Nanobody mutations at the surface of a bacterial DsbA family protein

This site on a bacterial DsbA family protein posed a mixed chemical problem: a binder had to cover aromatic and aliphatic side chains while finding hydrogen-bond partners for the polar loops beside them. All structures and outcomes here were computed, not measured, and real binding may differ.

Target: MSKLRVPVGPHDHIRGPANAAVTLVEYGDYQCPYCAAAHPVVRMLEGRYSSVLRLVYRHFPLVEVHPFAVIAAETAEYAGENGRFWEMHDAIFANNHRLSPQLLFALAGTLGLSQLGLRDSIEHSRHADKIQSDFMGGVRSGVNGTPTFFINGQRHDGGFNLPEMSAAVDDALQTVAPAH

Starting nanobody: QVQLVESGGGLVQAGGSLRLSCAASGSKFSFSFMGWYRQAPGKQRELVAAIISTTWTAYADSVKGRFTISRGNAKNTVYLQMNSLSVEDTAVYYCAADNFTPAKAGYGRDGLDYWGQGTQVTVSS

The predicted pose of the binder on its target:
């Protein structure tokens, strides 16, 4: 069973309580239909465990099969420069079935972000280092497909449906429960 | 049987260059992922360079700007051009390969299905 090899750190995108008992790390690809299918399950977990779970998202673009995965990751990182990473992240997955460069620019406009700034970011690959670092960290952690989830550093080998993911989160909570 | 074979290792003086090669034999398909790992004595194996598809590449910070991974013209052939070598680059270098796919649940070593036997690179001061 592979363990997370890259600790959560200051360059990560994190949503949820800072002292969450459970850290859910997702290695994902914005053009991956399985990542898009997992996204509502992740949102339900965030709601169900809102006081004890935080989400970390890291890029793992499958560039051979997904020609827009990298530029979608660039777009989310560009939104992150303006404090809007998670809004863009959610919007991209909600529109996974029609992902295109034109869609990404439209989403940036809808979020009030500069489309000229996005073009500059993509053309100069301004976030390439972050995206490549996430990818390399994923490979080091045994990620070989998307989505891949780690729960408190342990790879989740089950399905990414709500029952199995909830059971894995519950198990992680039992392991760290201080009143036990 | 798929077999990855590395070549091009050897002894080189600090500041020098080497080019490693890796080719797959017995493979029926093209690998989407190919990468180079290294292991120094007493250290854990580390990923130093990766290439996905034909041109998308990534590097460890310690080799960025000095090493270049590229695919050859032959199917499942990769090179590692290593420039400005130092004694800290001394290690056994391994080629590794896999097909990364959506929803894959792989169990290979470090998540990779295919590994070479390794080639020694020794950098002398």

Numbering ran sequentially along each chain, not by an antibody scheme. Initially, the binder's F33, L47, I52, W56 and A58 covered a patch around target F135, M136 and V139, while its CDR3 loop bonded to target N144 and T146. Each trial mutated the template, the best binder so far.

Trial 1. A103→G + Y107→K changed an alanine that touched target Y34 and bonded to T146, and a tyrosine grazing target R155 and D157. The verdict was a probable improvement, and this became the template. G103 kept its backbone bond, P102 gained target H66, and G106 bonded to target N144. The loop may have settled better, though neither mutation could be credited alone.

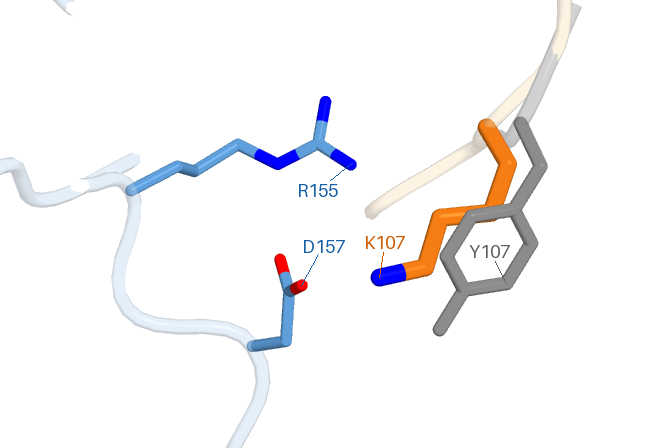
Y107→K is shown near target R155 and D157, with the old side chain gray, the new orange and target residues blue. Here and below, any dashes link polar atoms that lie close in one sampled model; the description keeps to bonds found in a majority of the models.

Trial 2. F100→L + K107→S replaced a ring lying against target F60, F135, V139 and N144, and a lysine skimming N144. For this pair, predicted binding suffered badly. No reliable pose emerged, so contacts could not explain why.

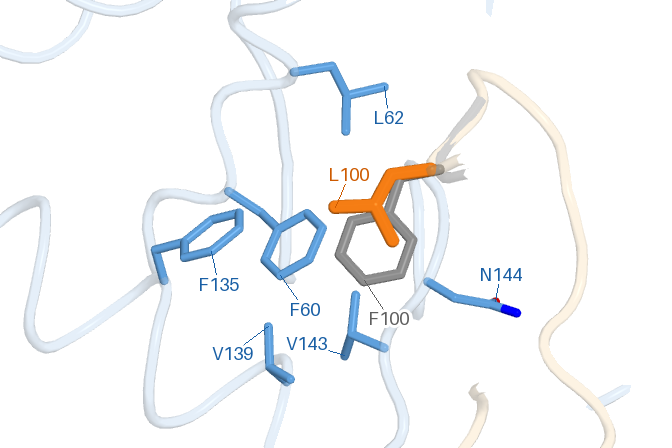
F100→L is shown among target F60, F135, V139 and N144.

Trial 3. F100→L + L112→W changed the same ring and a leucine without steady target contact. This binder was predicted to engage far less tightly than the template. Its placement was uncertain, and the shared F100→L had not been tested alone.

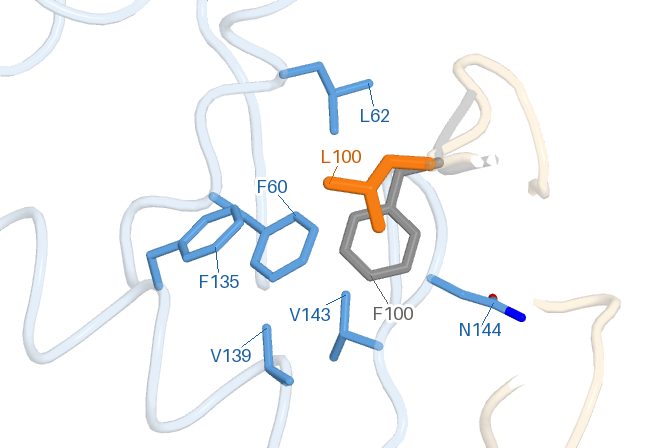
F100→L appears beside target F60, L62 and F135.

Trial 4. P102→D + G103→Y altered a proline nestled against target Y34, L62, V65 and H66, and the glycine bonded to target T146. With these, the modelled binder held far less firmly. No dependable pose remained; added charge or bulk may have disturbed this turn.

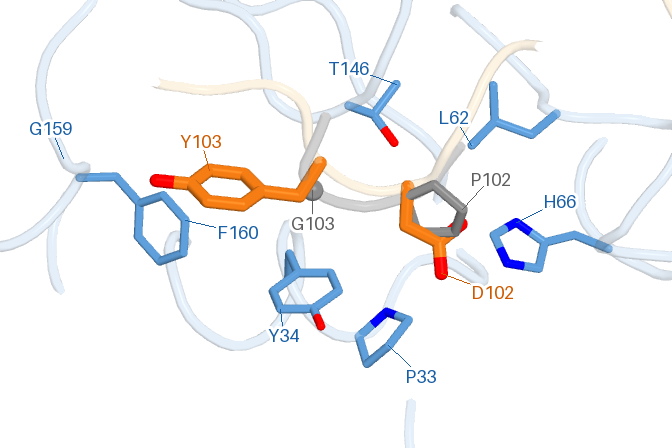
P102→D + G103→Y is shown near target Y34, H66 and T146.

Trial 5. I52→N + K107→Y replaced an isoleucine touching target V63 and F135, and the lysine near target N144. The predicted interaction was severely undermined. Neither new residue made steady contact, and L47 lost target V139, although S53 bonded to target E64. Asparagine was probably a poor substitute on a nonpolar patch.

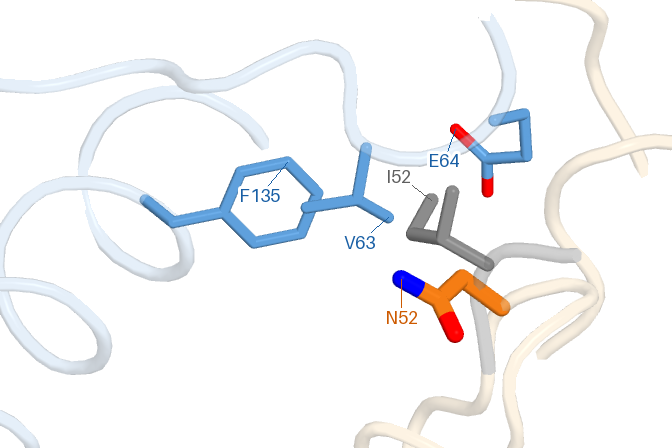
I52→N is shown with target V63, E64 and F135.

Trial 6. D98→Y + K104→Y changed two partners of target N144, the first hydrogen-bonded to it and the second resting against it. The result was a probable large impairment. Without a trustworthy pose, disruption around that asparagine was only a guess.

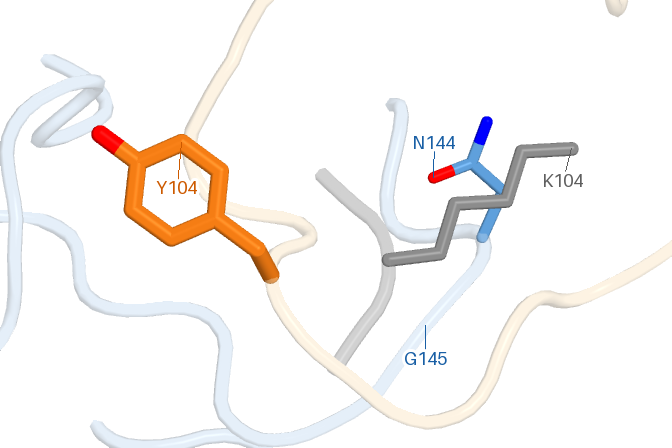
K104→Y, laid onto the template's pose, is shown near target N144 and G145.

Trial 7. S32→Y + N99→Y enlarged a serine touching target E64 and an asparagine grazing target N144. Here, computed binding suffered greatly. The binder could not be placed reliably, perhaps because the rings crowded the interface.

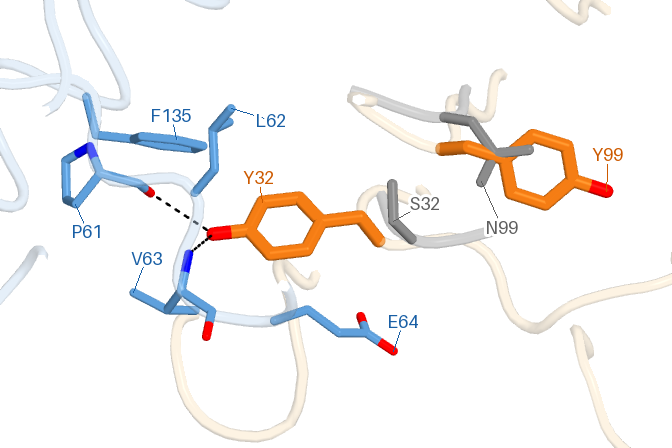
S32→Y + N99→Y appears with target V63, E64 and F135.

Trial 8. K107→S + G108→R + L112→W changed the lysine skimming target N144 and two residues lacking steady contact. The resulting binder was expected to engage far less tightly than the template. No clear pose was available to explain the loss.

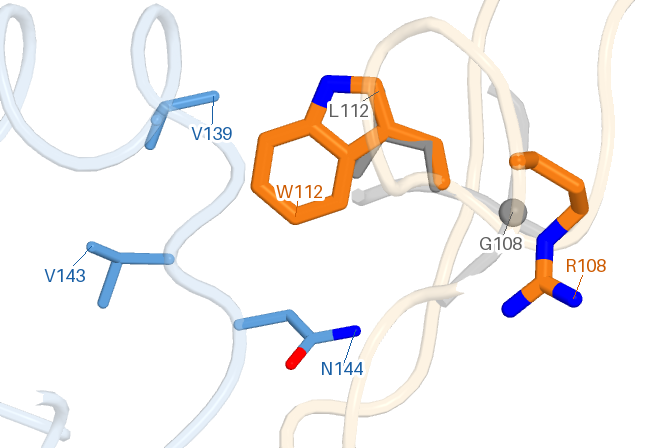
G108→R + L112→W, laid onto the template's pose, is shown near target V139, V143 and N144.

Trial 9. I52→T + N99→R + P102→S altered the isoleucine on target V63 and F135, the asparagine near target N144, and the proline against target Y34, L62, V65 and H66. With these, the modelled binder held less firmly. T52 and R99 made no steady contact, and T101 lost its bond to target N144. S102 kept target Y34 and bonded to H66, apparently too little to repay the lost packing.

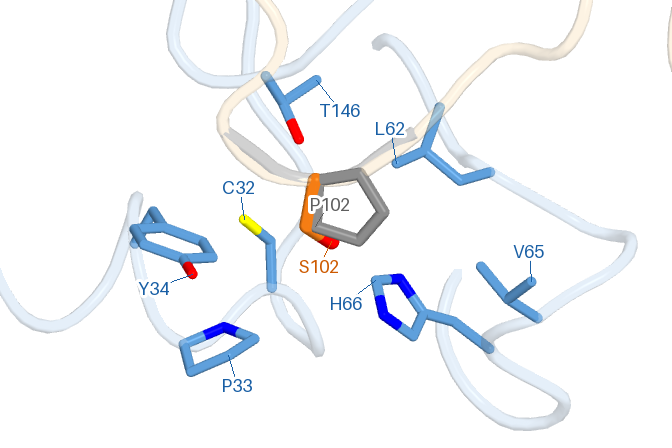
P102→S is shown among target Y34, L62, V65 and H66.

Trial 10. K104→Q + D110→L replaced the lysine resting on target N144 and an aspartate brushing target R5, V139 and G142. Owing to this pair, the predicted interaction was badly undermined. Q104 only grazed target G145 through T148, L110 found no steady partner, and D98 lost its bond to target N144. Weaker support around that asparagine may have contributed.

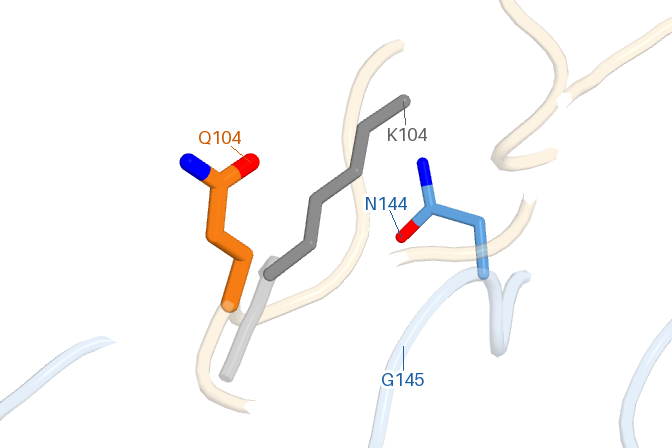
K104→Q appears beside target N144 and G145.

Trial 11. F33→V + G106→L changed a ring on target F135 and V139, and a glycine whose backbone bonded to target N144 and R155. A large impairment was predicted. L106 reached target F160, but those bonds vanished, as did D98's, and V33 made no steady contact. The smaller side chain probably left the hydrophobic patch less covered.

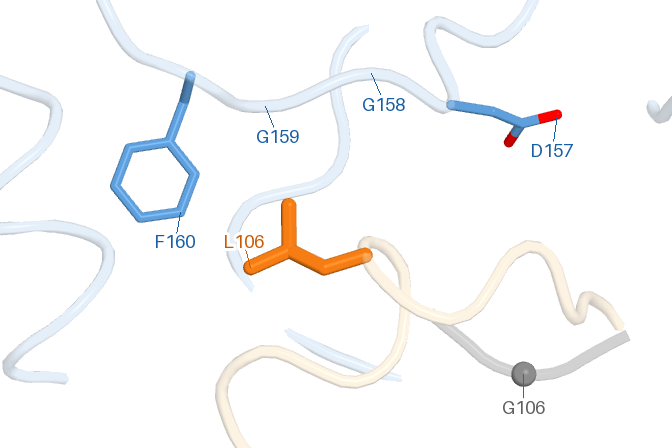
G106→L is shown near target D157 and F160, with the old binder laid onto the new pose.

Trial 12. I52→T + K104→G + G111→E changed the isoleucine on target V63 and F135, and two partners of target N144. On this combination, modelled binding suffered heavily. T52 lost its packing, G104 and E111 merely brushed the target, and W56 lost target V63. Both the nonpolar patch and the loop contacts seemed to loosen.

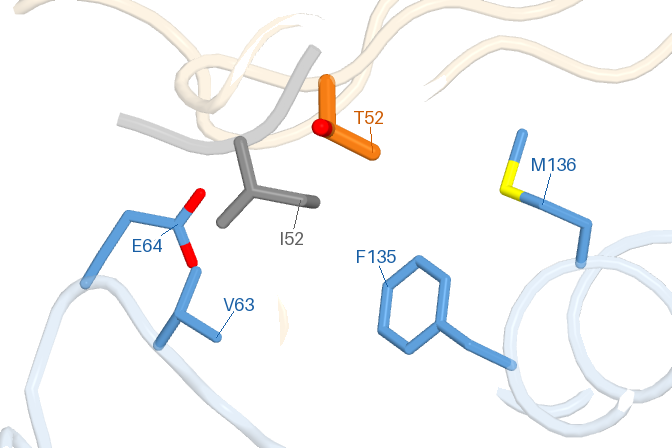
I52→T is shown with target V63, F135 and M136.

Trial 13. F100→L + K104→P + G108→R replaced the ring against target F60, F135, V139 and N144, the lysine on N144, and a glycine without steady contact. This binder was predicted to engage more tightly than the template, and replaced it. L100 kept all those contacts except target V139, P104 met target Y34, and R108 touched the target lightly. T101 gained a backbone bond to target T146, and D110 bonded to target S2, while D98 and G106 lost their bonds to target N144 and P102 lost target V65. Proline may have steadied a useful loop shape, though no mutation was isolated. Leucine at 100 was evidently acceptable in this company.

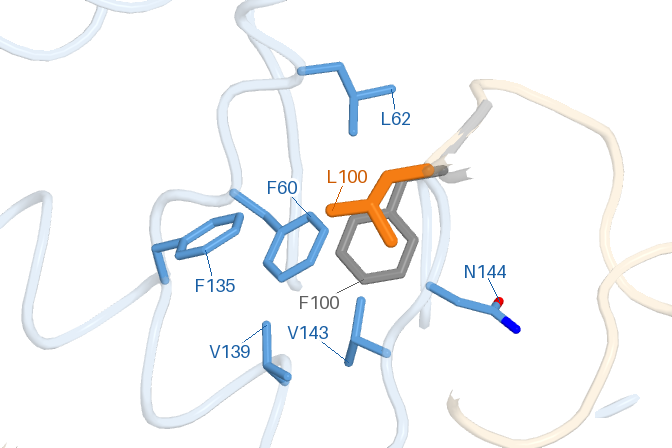
F100→L appears with target F60, F135, V139 and N144.

Trial 14. N99→R + K107→S changed the asparagine grazing target N144 and a lysine now without steady contact. With these, the modelled binder held far less firmly. No reliable pose emerged, and such sparse original contacts did not explain the drop.

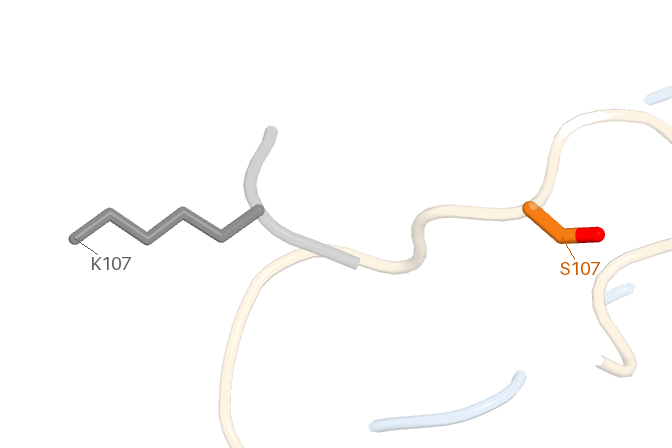
K107→S is laid onto the template's pose, with no target residue close enough to draw.

Trial 15. A58→D + K107→S changed that lysine again, along with an alanine against target Q132 and M136. The computed interaction was severely undermined. The pose was uncertain; placing a charge beside methionine may have been costly, but the serine could also have mattered.

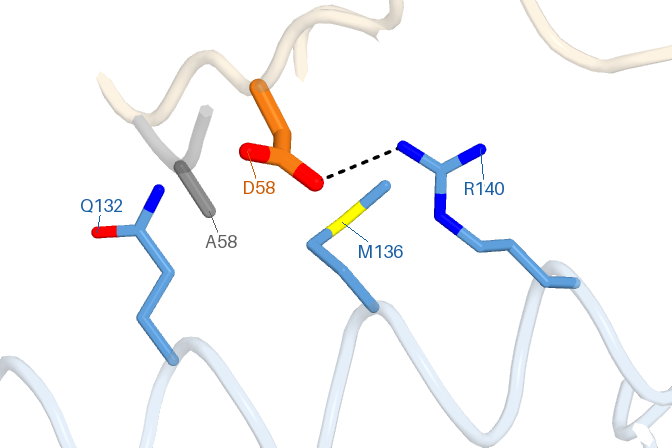
A58→D is shown near target Q132, M136 and R140.

Trial 16. I52→T + P102→D + P104→G replaced the isoleucine on target V63 and F135, and both prolines touching target Y34. The verdict was a probable large impairment. T52 retained only target F135, D102 bonded to target H66 but lost L62, and G104 only grazed the surface. Less nonpolar packing and a floppier loop were plausible causes.

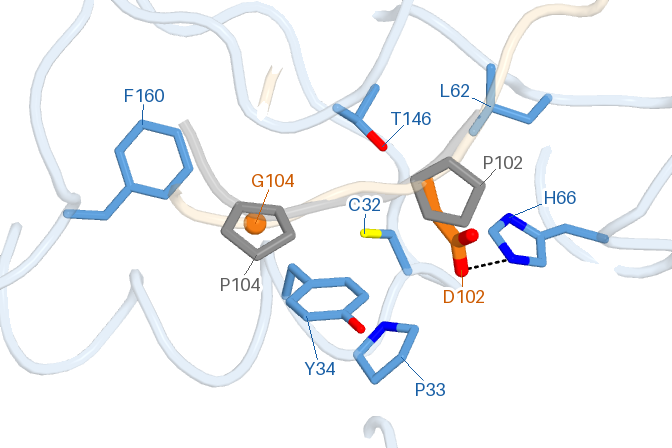
P102→D + P104→G appears among target Y34, L62 and H66.

Trial 17. F33→I + A58→D + K107→S changed the ring on target F135 and V139, the alanine on target Q132 and M136, and the unengaged lysine. For this trio, predicted binding suffered greatly. D58 formed a salt bridge with target R140, but I33 lost target F135, L47 lost target M136 and V139, and I52 traded target V63 for M136. The charge pair apparently could not offset the disturbed packing.

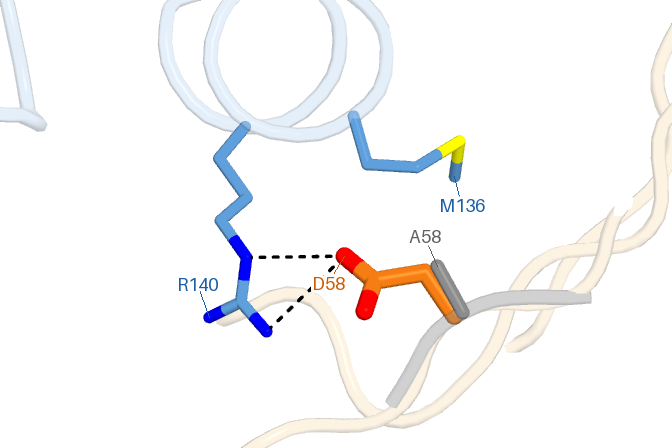
A58→D is shown beside target M136 and R140, with the old binder laid onto the new pose.

Trial 18. F31→L + L112→W changed two residues without steady target contact. The binder bearing them was expected to engage far less tightly than the template. It had no dependable pose, and contacts offered no explanation, although loop shape might have changed.

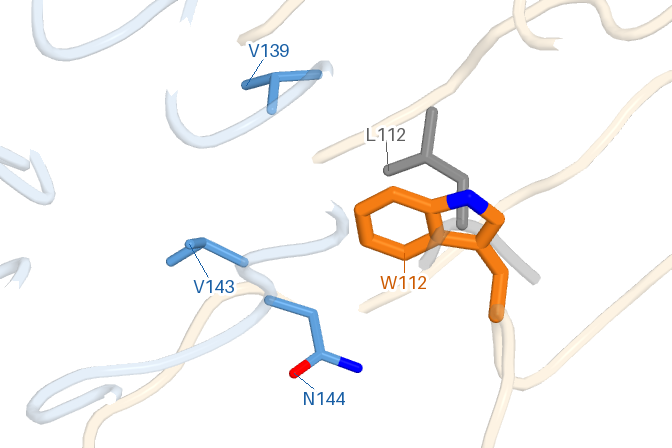
L112→W appears near target V139, V143 and N144.

The best design came from trial 13 and carried F100→L + A103→G + K104→P + Y107→K + G108→R. Its predicted binding was far better than the starting nanobody's, with a confidently modelled interface.

Final nanobody: QVQLVESGGGLVQAGGSLRLSCAASGSKFSFSFMGWYRQAPGKQRELVAAIISTTWTAYADSVKGRFTISRGNAKNTVYLQMNSLSVEDTAVYYCAADNLTPGPAGKRRDGLDYWGQGTQVTVSS

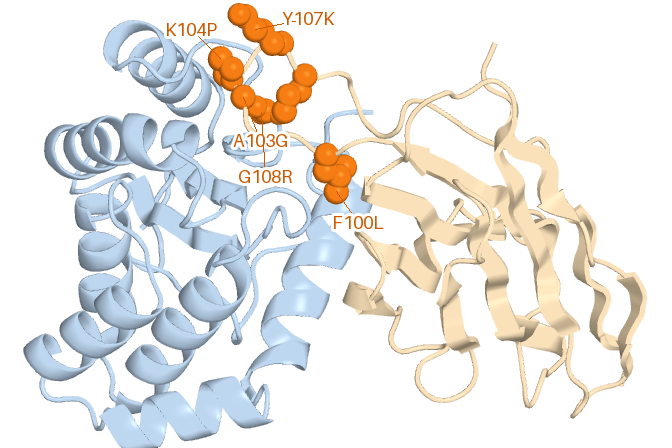
The final complex shows the target in pale blue and the binder in pale orange, with side chains that differ from the start as orange spheres.

The predictions favored nonpolar cover for the patch around target V63, F135, M136 and V139: an aromatic residue at binder position 33, isoleucine at 52 and a small, uncharged residue at 58, alongside L47 and W56, which were never varied. In CDR3, they favored a hydrophobic residue at 100, prolines at 102 and 104 against target Y34, and backbone bonds from T101, G103, R109 and G111 to target N144 or T146. Binder D110 added a salt bridge to target R155.

The predictions disfavored combinations that put polar residues at binder positions 52, 58 or 102, shrank F33, or introduced several tyrosines, and new polar bonds did not rescue lost packing. Every variant containing K107→S, N99→R or L112→W also fared worse despite little direct contact at those positions, so these were mutations to avoid, with the caution that none was tested alone.